A minibinder against Drosophila peptidoglycan-recognition protein SA

The starting design was a 63-residue, three-helix minibinder set against a surface made largely of loops on peptidoglycan-recognition protein SA from Drosophila melanogaster. All structures and binding outcomes here were computed, and none was tested by experiment.

Target sequence: GKSRQRSPANCPTIKLKRQWGGKPSLGLHYQVRPIRYVVIHHTVTGECSGLLKCAEILQNMQAYHQNELDFNDISYNFLIGNDGIVYEGTGWGLRGAHTYGYNAIGTGIAFIGNFVDKLPSDAALQAAKDLLACGVQQGELSEDYALIAGSQVISTQSPGLTLYNEIQEWPHWLSNP

Starting design: MRPEAIREFISALQAAAESFPQGSSRPLESMSPEGRELFEQWRAFRRELGRSYDVEDFVAALQ

Computed backbone of the complex, before any changes:
């Protein structure tokens, strides 16, 4: 159904697209809920802490994705700053452009930064876990969703080796998707 | 179109999305001529059929 229970006990605050100065999607492509995959990425940008710096990165990234790559929107469903703030990308229930073969059936979550040689902050890691638990609680993600890394299914280093090693210890990790 | 060119196009598009803003996207420029033709066809596909169709729909239509 279209009605959602909106009483999240531990859902993170999400900065909406208008709050970071994002433009509307150029077109909407809905998914069928609940979503059964979560795909973790990094953005391979500089890190950011605080709305001002994160918004700058997100606005520039969205413009590049929309204008140069002909995507509808910023490619990820959500992005997480190194201060633990969650930013709305395409949001729940819409196809992103983050992972070929998984955009229709997966939620793409990107940590803002390059995590080949270091982890995101503890705040960012916790925000991702909170977002996933919230997604299950609200029916956006299935209770048995599979957690995967982009590098498992497409030719990429994302989310970076250090972050990859971290998330394979998380609940729901699927080692052979 | 050869399957290798399709895989090249998909990989290049993904790499381009990931390389911003660190060094401008060269993956699109380093594709073979077949890969670059696919990118042009992708943009035409989107323009003509609408923005409810993504890369996976485009690739499916090639097959």
């Amino acid at each position: 159904g279209k009605s959602r229970q909106r009483s999240p006990a531990n859902c993170p605050t999400i900065k909406l697209k208008r709050q970071w100065g994002g433009k509307p999607s150029l077109g909407l492509h809905y998914q069928v809920r609940p979503i059964r995959y979560v795909v973790i990425h990094h953005t391979v940008t500089g890190e950011c802490s605080g709305l001002l710096k994160c918004a700058e990165i997100l606005q520039n990234m969205q413009a590049y994705h929309q204008n140069e790559l002909d995507f509808n929107d910023i490619s990820y469903n959500f992005l997480i700053g190194n201060d633990g703030i969650v930013y709305e990308g395409t949001g729940w229930g819409l196809r992103g452009a983050h992972t070929y073969g998984y955009n229709a059936i997966g939620t793409g979550i990107a940590f803002i930064g390059n995590f080949v040689d270091k982890l995101p902050s503890d705040a960012a890691l916790q925000a991702a876990k909170d977002l996933l638990a919230c997604g299950v609680q609200q029916g956006e993600l299935s209770e048995d969703y599979a957690l995967i890394a982009g590098s498992q299914v497409i030719s990429t280093q994302s989310p970076g080796l250090t972050l990859y090693n971290e998330i394979q210890e998380w609940p729901h990790w699927l080692s052979n998707p | 179109m050869r399957p290798e060119a399709i895989r090249e196009f998909i990989s290049a598009l993904q790499a381009a999305a990931e390389s911003f803003p660190q060094g401008s996207s060269r993956p699109l420029e380093s594709m073979s001529p077949e890969g670059r033709e696919l990118f042009e066809q992708w943009r035409a596909f989107r323009r003509e059929l609408g923005r409810s169709y993504d890369v996976e729909d485009f690739v499916a239509a090639l097959q």

In the binder's first helix, I10 lay against target Y100, and L13 against target L69 and F71. In the following loop, F20 rested on target M61 and Y64. The binder's W42, R43, R46 and R51 gathered around target D70, while D54 paired with target R95, and E56 and V59 of the third helix met target Y100. Residues below belong to the binder unless assigned to the target.

The first variant, I10Y+A17W+Q22I+R51K, was predicted to bind far more weakly. No reliable arrangement of the complex emerged. Tryptophan may have been too large for position 17, whose backbone had bonded to target H65, but no single change could be blamed. The starting sequence remained the working design.

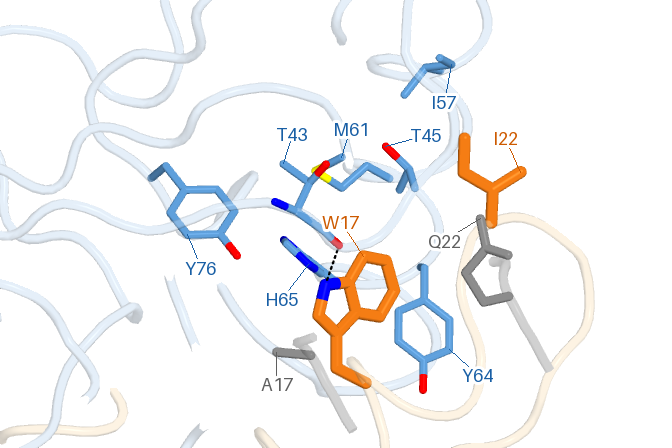
A17W and Q22I near target T45, Y64 and H65, with old side chains gray, new ones orange and target residues blue. Only one of the repeated predictions is pictured each time, with dashes for its possible hydrogen bonds; the text counts only contacts that most of the models share.

With P21Q+S52N+V55A, predicted binding was essentially unchanged. Loop residue N52 added hydrogen bonds to target N72 and the backbone of target L28, but L13 lost target L69 and F71. Polar gains may have offset nonpolar losses, and the changes were not kept.

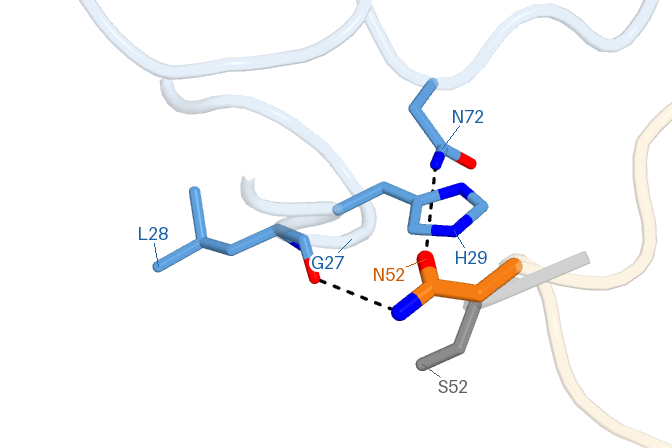
S52N beside target L28, H29 and N72.

F20G+Q22N+V55L+D57S also left computed binding about level. The longer L55 reached target Y100, whereas removing the ring at position 20 gave up packing against target N60, M61 and Y64, and R51 lost its salt bridge to target D70.

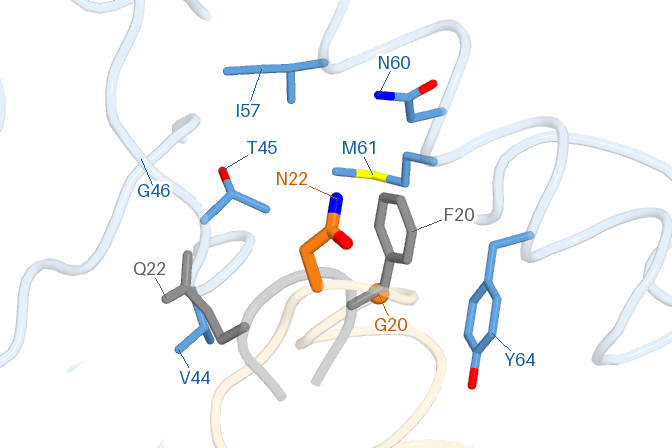
F20G and Q22N near target N60, M61 and Y64.

P21G+R43K+V55L improved predicted binding and became the working design. L55 again met target Y100, Q14 bonded to that residue's backbone, and L28 reached target L69. These gains apparently outweighed the loss of proline's contact with target T45 and of the salt bridge from position 43 to target D70. Glycine may also have let the loop settle more freely.

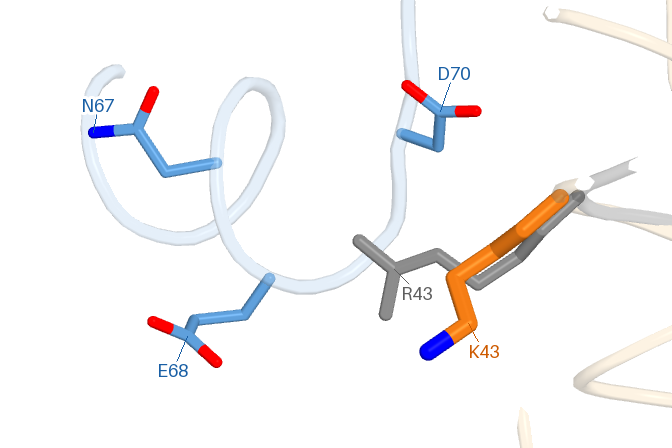
R43K beside target N67, E68 and D70.

On this new background, I10V+Q22L+K43R+F45M made little difference to predicted affinity. Valine preserved the contact with target Y100 and L22 found target V44 and T45, but L28 and W42 lost interactions with target L69. Position 45 of the binder stayed outside the interface.

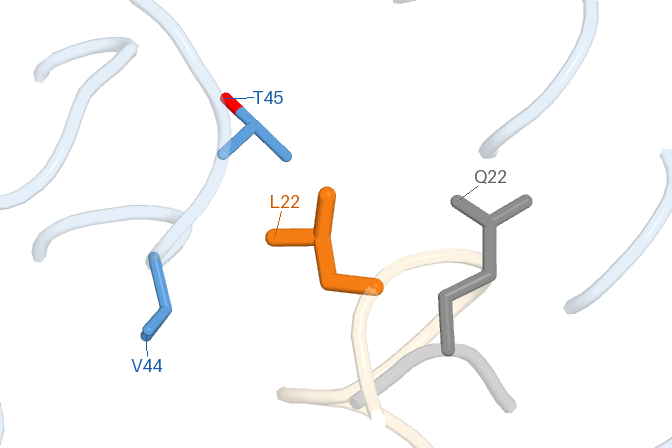
Q22L beside target V44 and T45.

G21P+K43R+Y53F was predicted to destabilize the complex greatly. Proline regained target T45 and arginine its salt bridge to target D70, yet A16 and L28 both left target L69. Neither residue at position 53 held the target, so any cost of removing the hydroxyl would probably have been indirect. A stiffer loop was another possible cause.

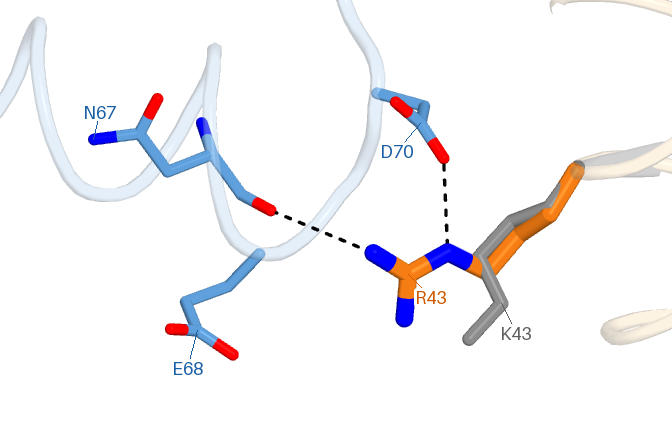
K43R beside target N67, E68 and D70.

Computed binding went up with M1V+F20G+G35A, and all three changes were carried forward. G20 only skimmed the surface its ring had covered, while A16 settled against target Y64. Positions 1 and 35 made no lasting contact, although alanine may have steadied the second helix, since it favors helices more than glycine does. The contacts alone did not explain the gain.

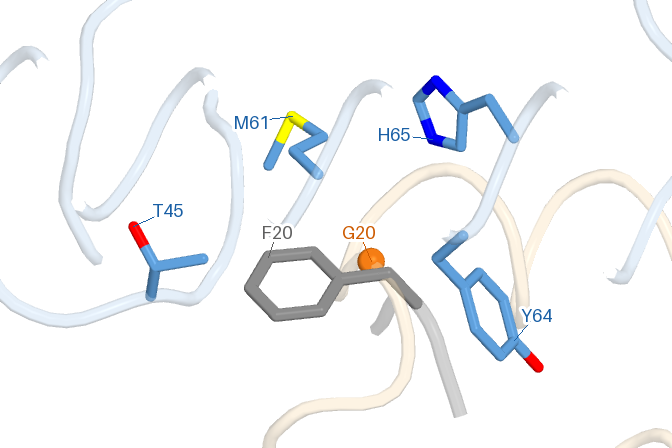
F20G near target T45, M61, Y64 and H65.

M31L+A44E+S52D left predicted binding much as it was. The first two changes lay outside the interface. D52 bonded to target H29 through its own backbone, an interaction that needs no particular side chain, while E56 lost its bond to target N103.

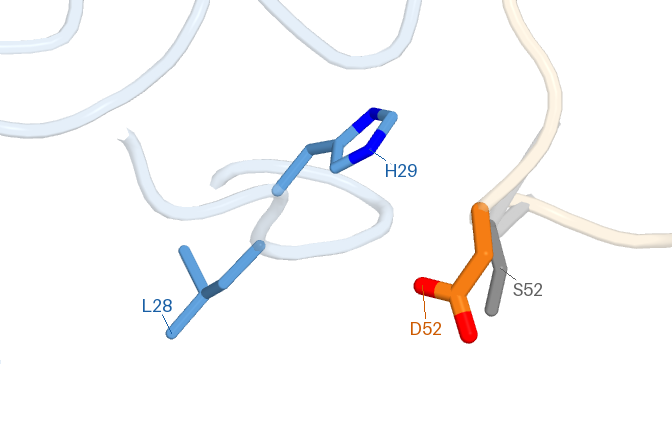
S52D beside target L28 and H29.

G20P+W42R+L55V was expected to reduce affinity. In the second helix, R42 formed a salt bridge with target D70 but lacked tryptophan's contact with target F71. P20 leaned on target M61 and Y64 as A16 withdrew from the latter, and V55 still reached target Y100. Added charge pairing seemed a poor trade for the lost packing.

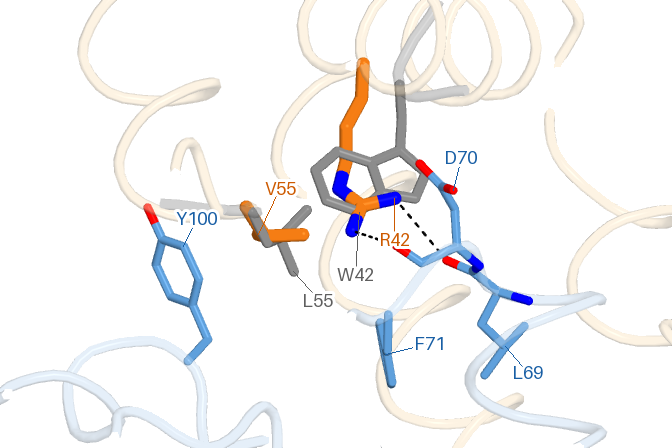
W42R and L55V with target L69, D70, F71 and Y100.

For I10M+L28W+S52Y, computed binding went down. The new side chains at 10 and 28 merely kept their existing partners, target Y100 and L69 respectively. Y52 made a backbone bond to target H29, but neighboring R51 lost its own to target N72, suggesting that added bulk had shifted the loop.

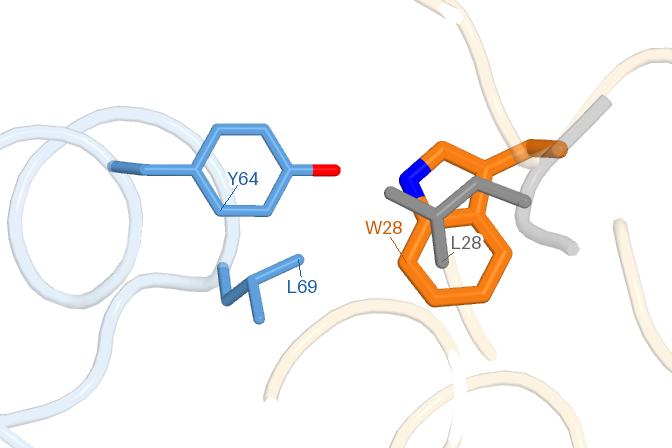
Binder change L28W beside target Y64 and L69.

I10V+W42R+L55V was predicted to bind more weakly. Both valines retained target Y100, while R42 bonded to the backbone of target L69 and D70 without reproducing the indole's packing. This repeated decline cast suspicion on W42R, though L55V had accompanied it both times.

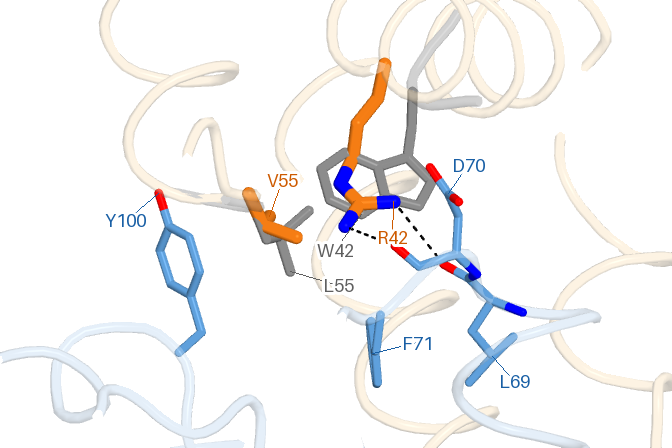
W42R and L55V near target L69, D70, F71 and Y100.

With I10F+L13R+G21Y+R51S, predicted binding was sharply reduced. The binder could not be placed with confidence, so its new contacts were unknown. Plausibly, a charge at position 13 suited the nonpolar target L69 and F71 poorly, and serine was too short to replace R51 against target L26.

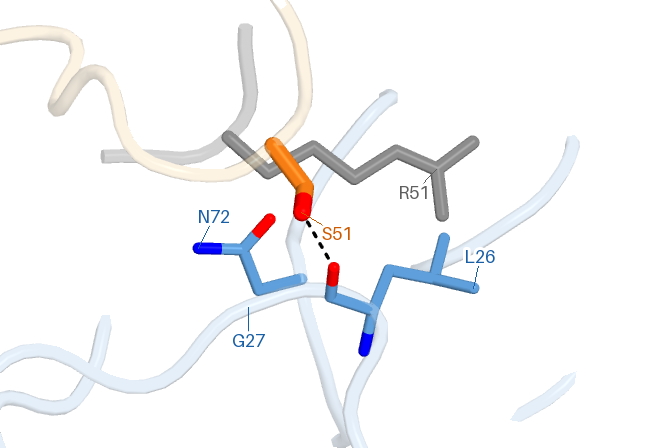
R51S with target L26, G27 and N72.

E18Q+G20F+W42Y+L55V had no appreciable effect on computed binding. Q18 preserved the hydrogen bond to target T156, which evidently needed no charge. F20 again covered target M61 and Y64, and Y42 stayed against target D70, but A16 lost target Y64 and V59 lost target Y100.

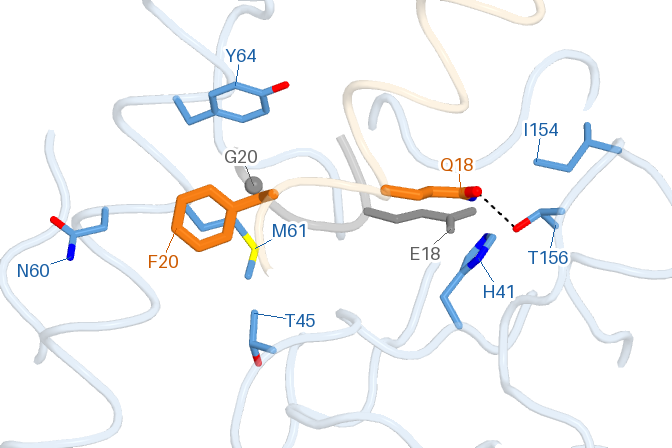
E18Q and G20F near target M61, Y64 and T156.

The related E18Q+G20F+G21A was expected to reduce affinity greatly. A21 touched target T45 and Q18 added a bond to target H41, while W42 lost target F71 and E56 lost target N103. Because the other two changes had just been tolerated, glycine at 21 appeared important, perhaps for a backbone shape that alanine resists. The comparison was imperfect, as positions 42 and 55 also differed.

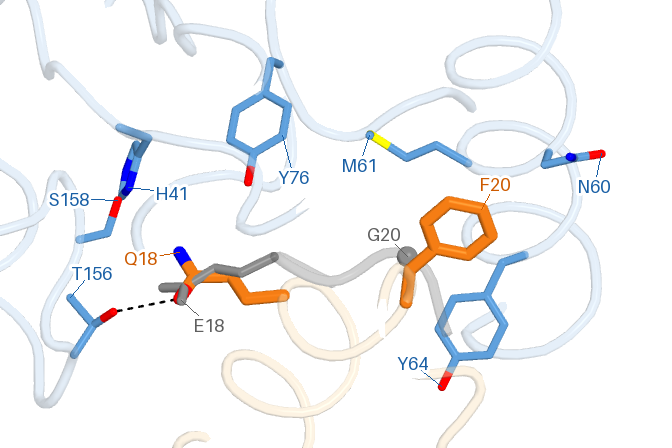
E18Q and G20F with target H41, M61, Y64 and T156.

Computed binding fell steeply with L13F+S19E+W42Y. F13 still lay against target L69 and F71, but Y42 only grazed that patch, E19 had no stable partner, and A17 lost its backbone bond to target H65. Since W42Y had been tolerated before, the larger ring at 13 may have displaced the first helix.

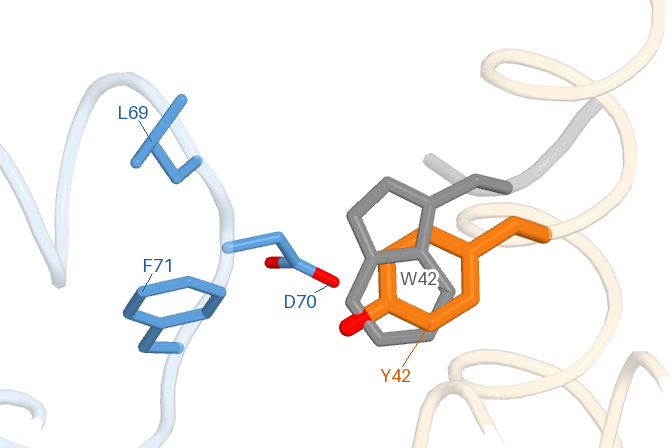
W42Y beside target L69, D70 and F71.

I10V+W42Y+K43R was predicted neither to stabilize nor to destabilize the complex appreciably. Tyrosine again made scant contact, but R43 rested against target D70, R46 formed a salt bridge with it, and F39 reached target L69. These neighbors may have compensated for the smaller ring.

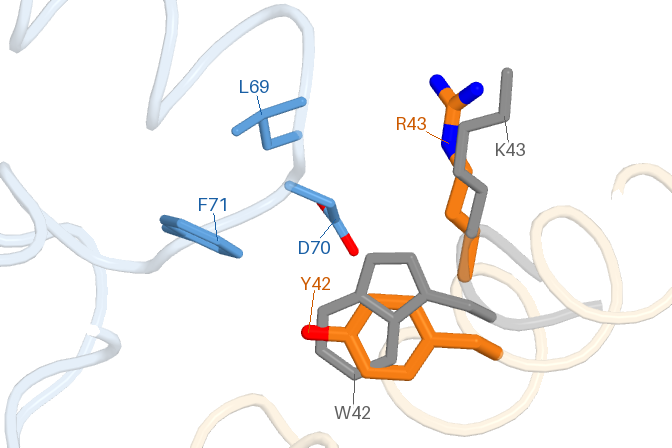
W42Y and K43R beside target L69, D70 and F71.

I10F+S52H+E56W was predicted to bind much more weakly. W56 spread across target R95, Y100, G101 and N103 but gave up glutamate's hydrogen bonds to the last two. F10 kept target Y100, although L13, A16 and A17 each lost packing farther along the helix. Broader coverage apparently could not replace well-placed polar bonds and a close fit.

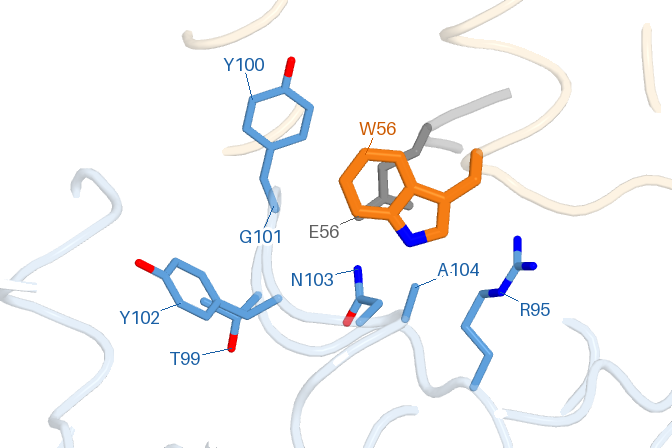
E56W among target R95, Y100, G101 and N103.

R7E+L13I+E40A+D57A was expected to enhance affinity and became the working design. I13 kept target F71 while releasing target L69. Elsewhere, R46 gained a salt bridge to target D70, Q14 bonded to the backbone of target Y100, and E18 met target V44. E7, A40 and A57 had no persistent partners, so their share of the gain was unclear.

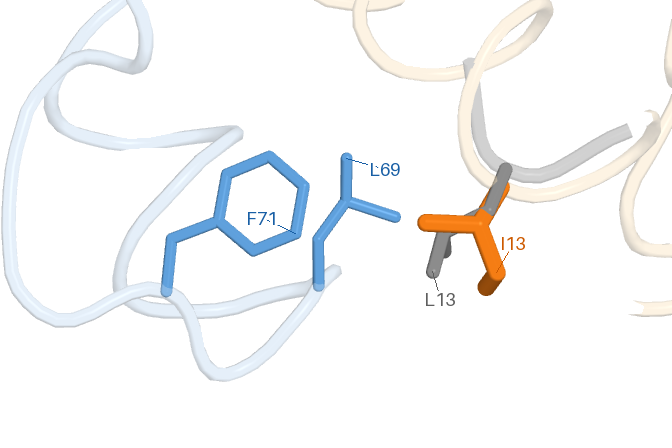
L13I beside target L69 and F71.

G21V+L28I+R51F+E56F was predicted to destabilize the complex severely. F51 retained target L26 and the backbone bond to target N72, but could not supply arginine's salt bridge or side-chain hydrogen bonds. F56 likewise lost the bonds to target G101 and N103, and neither V21 nor I28 held the target.

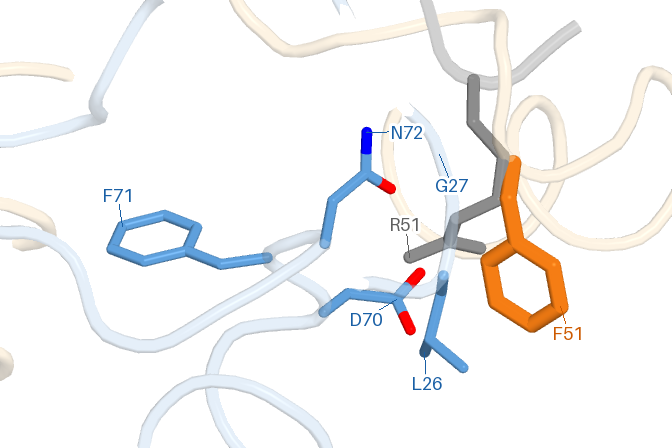
R51F among target L26, D70, F71 and N72.

The best design overall combined P21G+R43K+V55L, M1V+F20G+G35A and R7E+L13I+E40A+D57A. It was predicted to bind far more tightly than the start, with a confidently modelled interface.

Final design: VRPEAIEEFISAIQAAAESGGQGSSRPLESMSPEARELFAQWKAFRRELGRSYDLEAFVAALQ

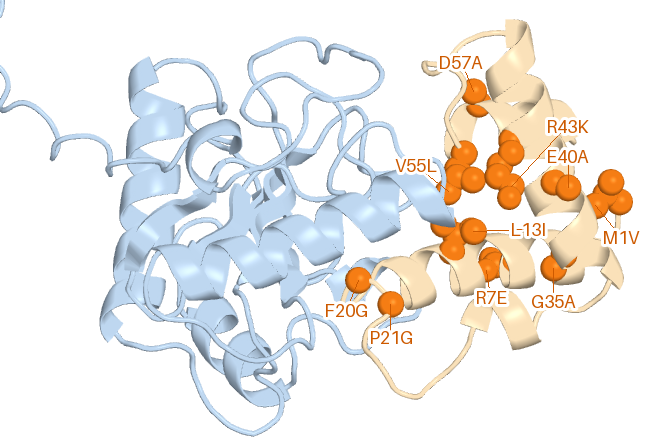
The final complex, with the target pale blue, the binder pale orange and side chains that differ from the start as orange spheres.

Taken together, the predictions favored two nonpolar contacts secured by polar bonds, although changes always came in groups and individual roles remained inferences. Target Y100 was best met by aliphatic residues at 10, 55 and 59, with E56 bonding to target G101 and N103 and D54 pairing with target R95. Target Y64, L69 and F71 suited a surface built from I13, the small A16 and A17, L28, F39 and W42. Target D70 and N72 called for arginines at 46 and 51, which offer both charge and hydrogen-bond donors.

The predictions also favored glycine at 21, while position 20 could carry glycine or phenylalanine and position 43 lysine or arginine. Every variant that replaced G21, R51 or E56 had greatly reduced predicted binding. The other choices to avoid were aromatic residues at 10, phenylalanine or arginine at 13, and arginine in place of the aromatic ring at 42.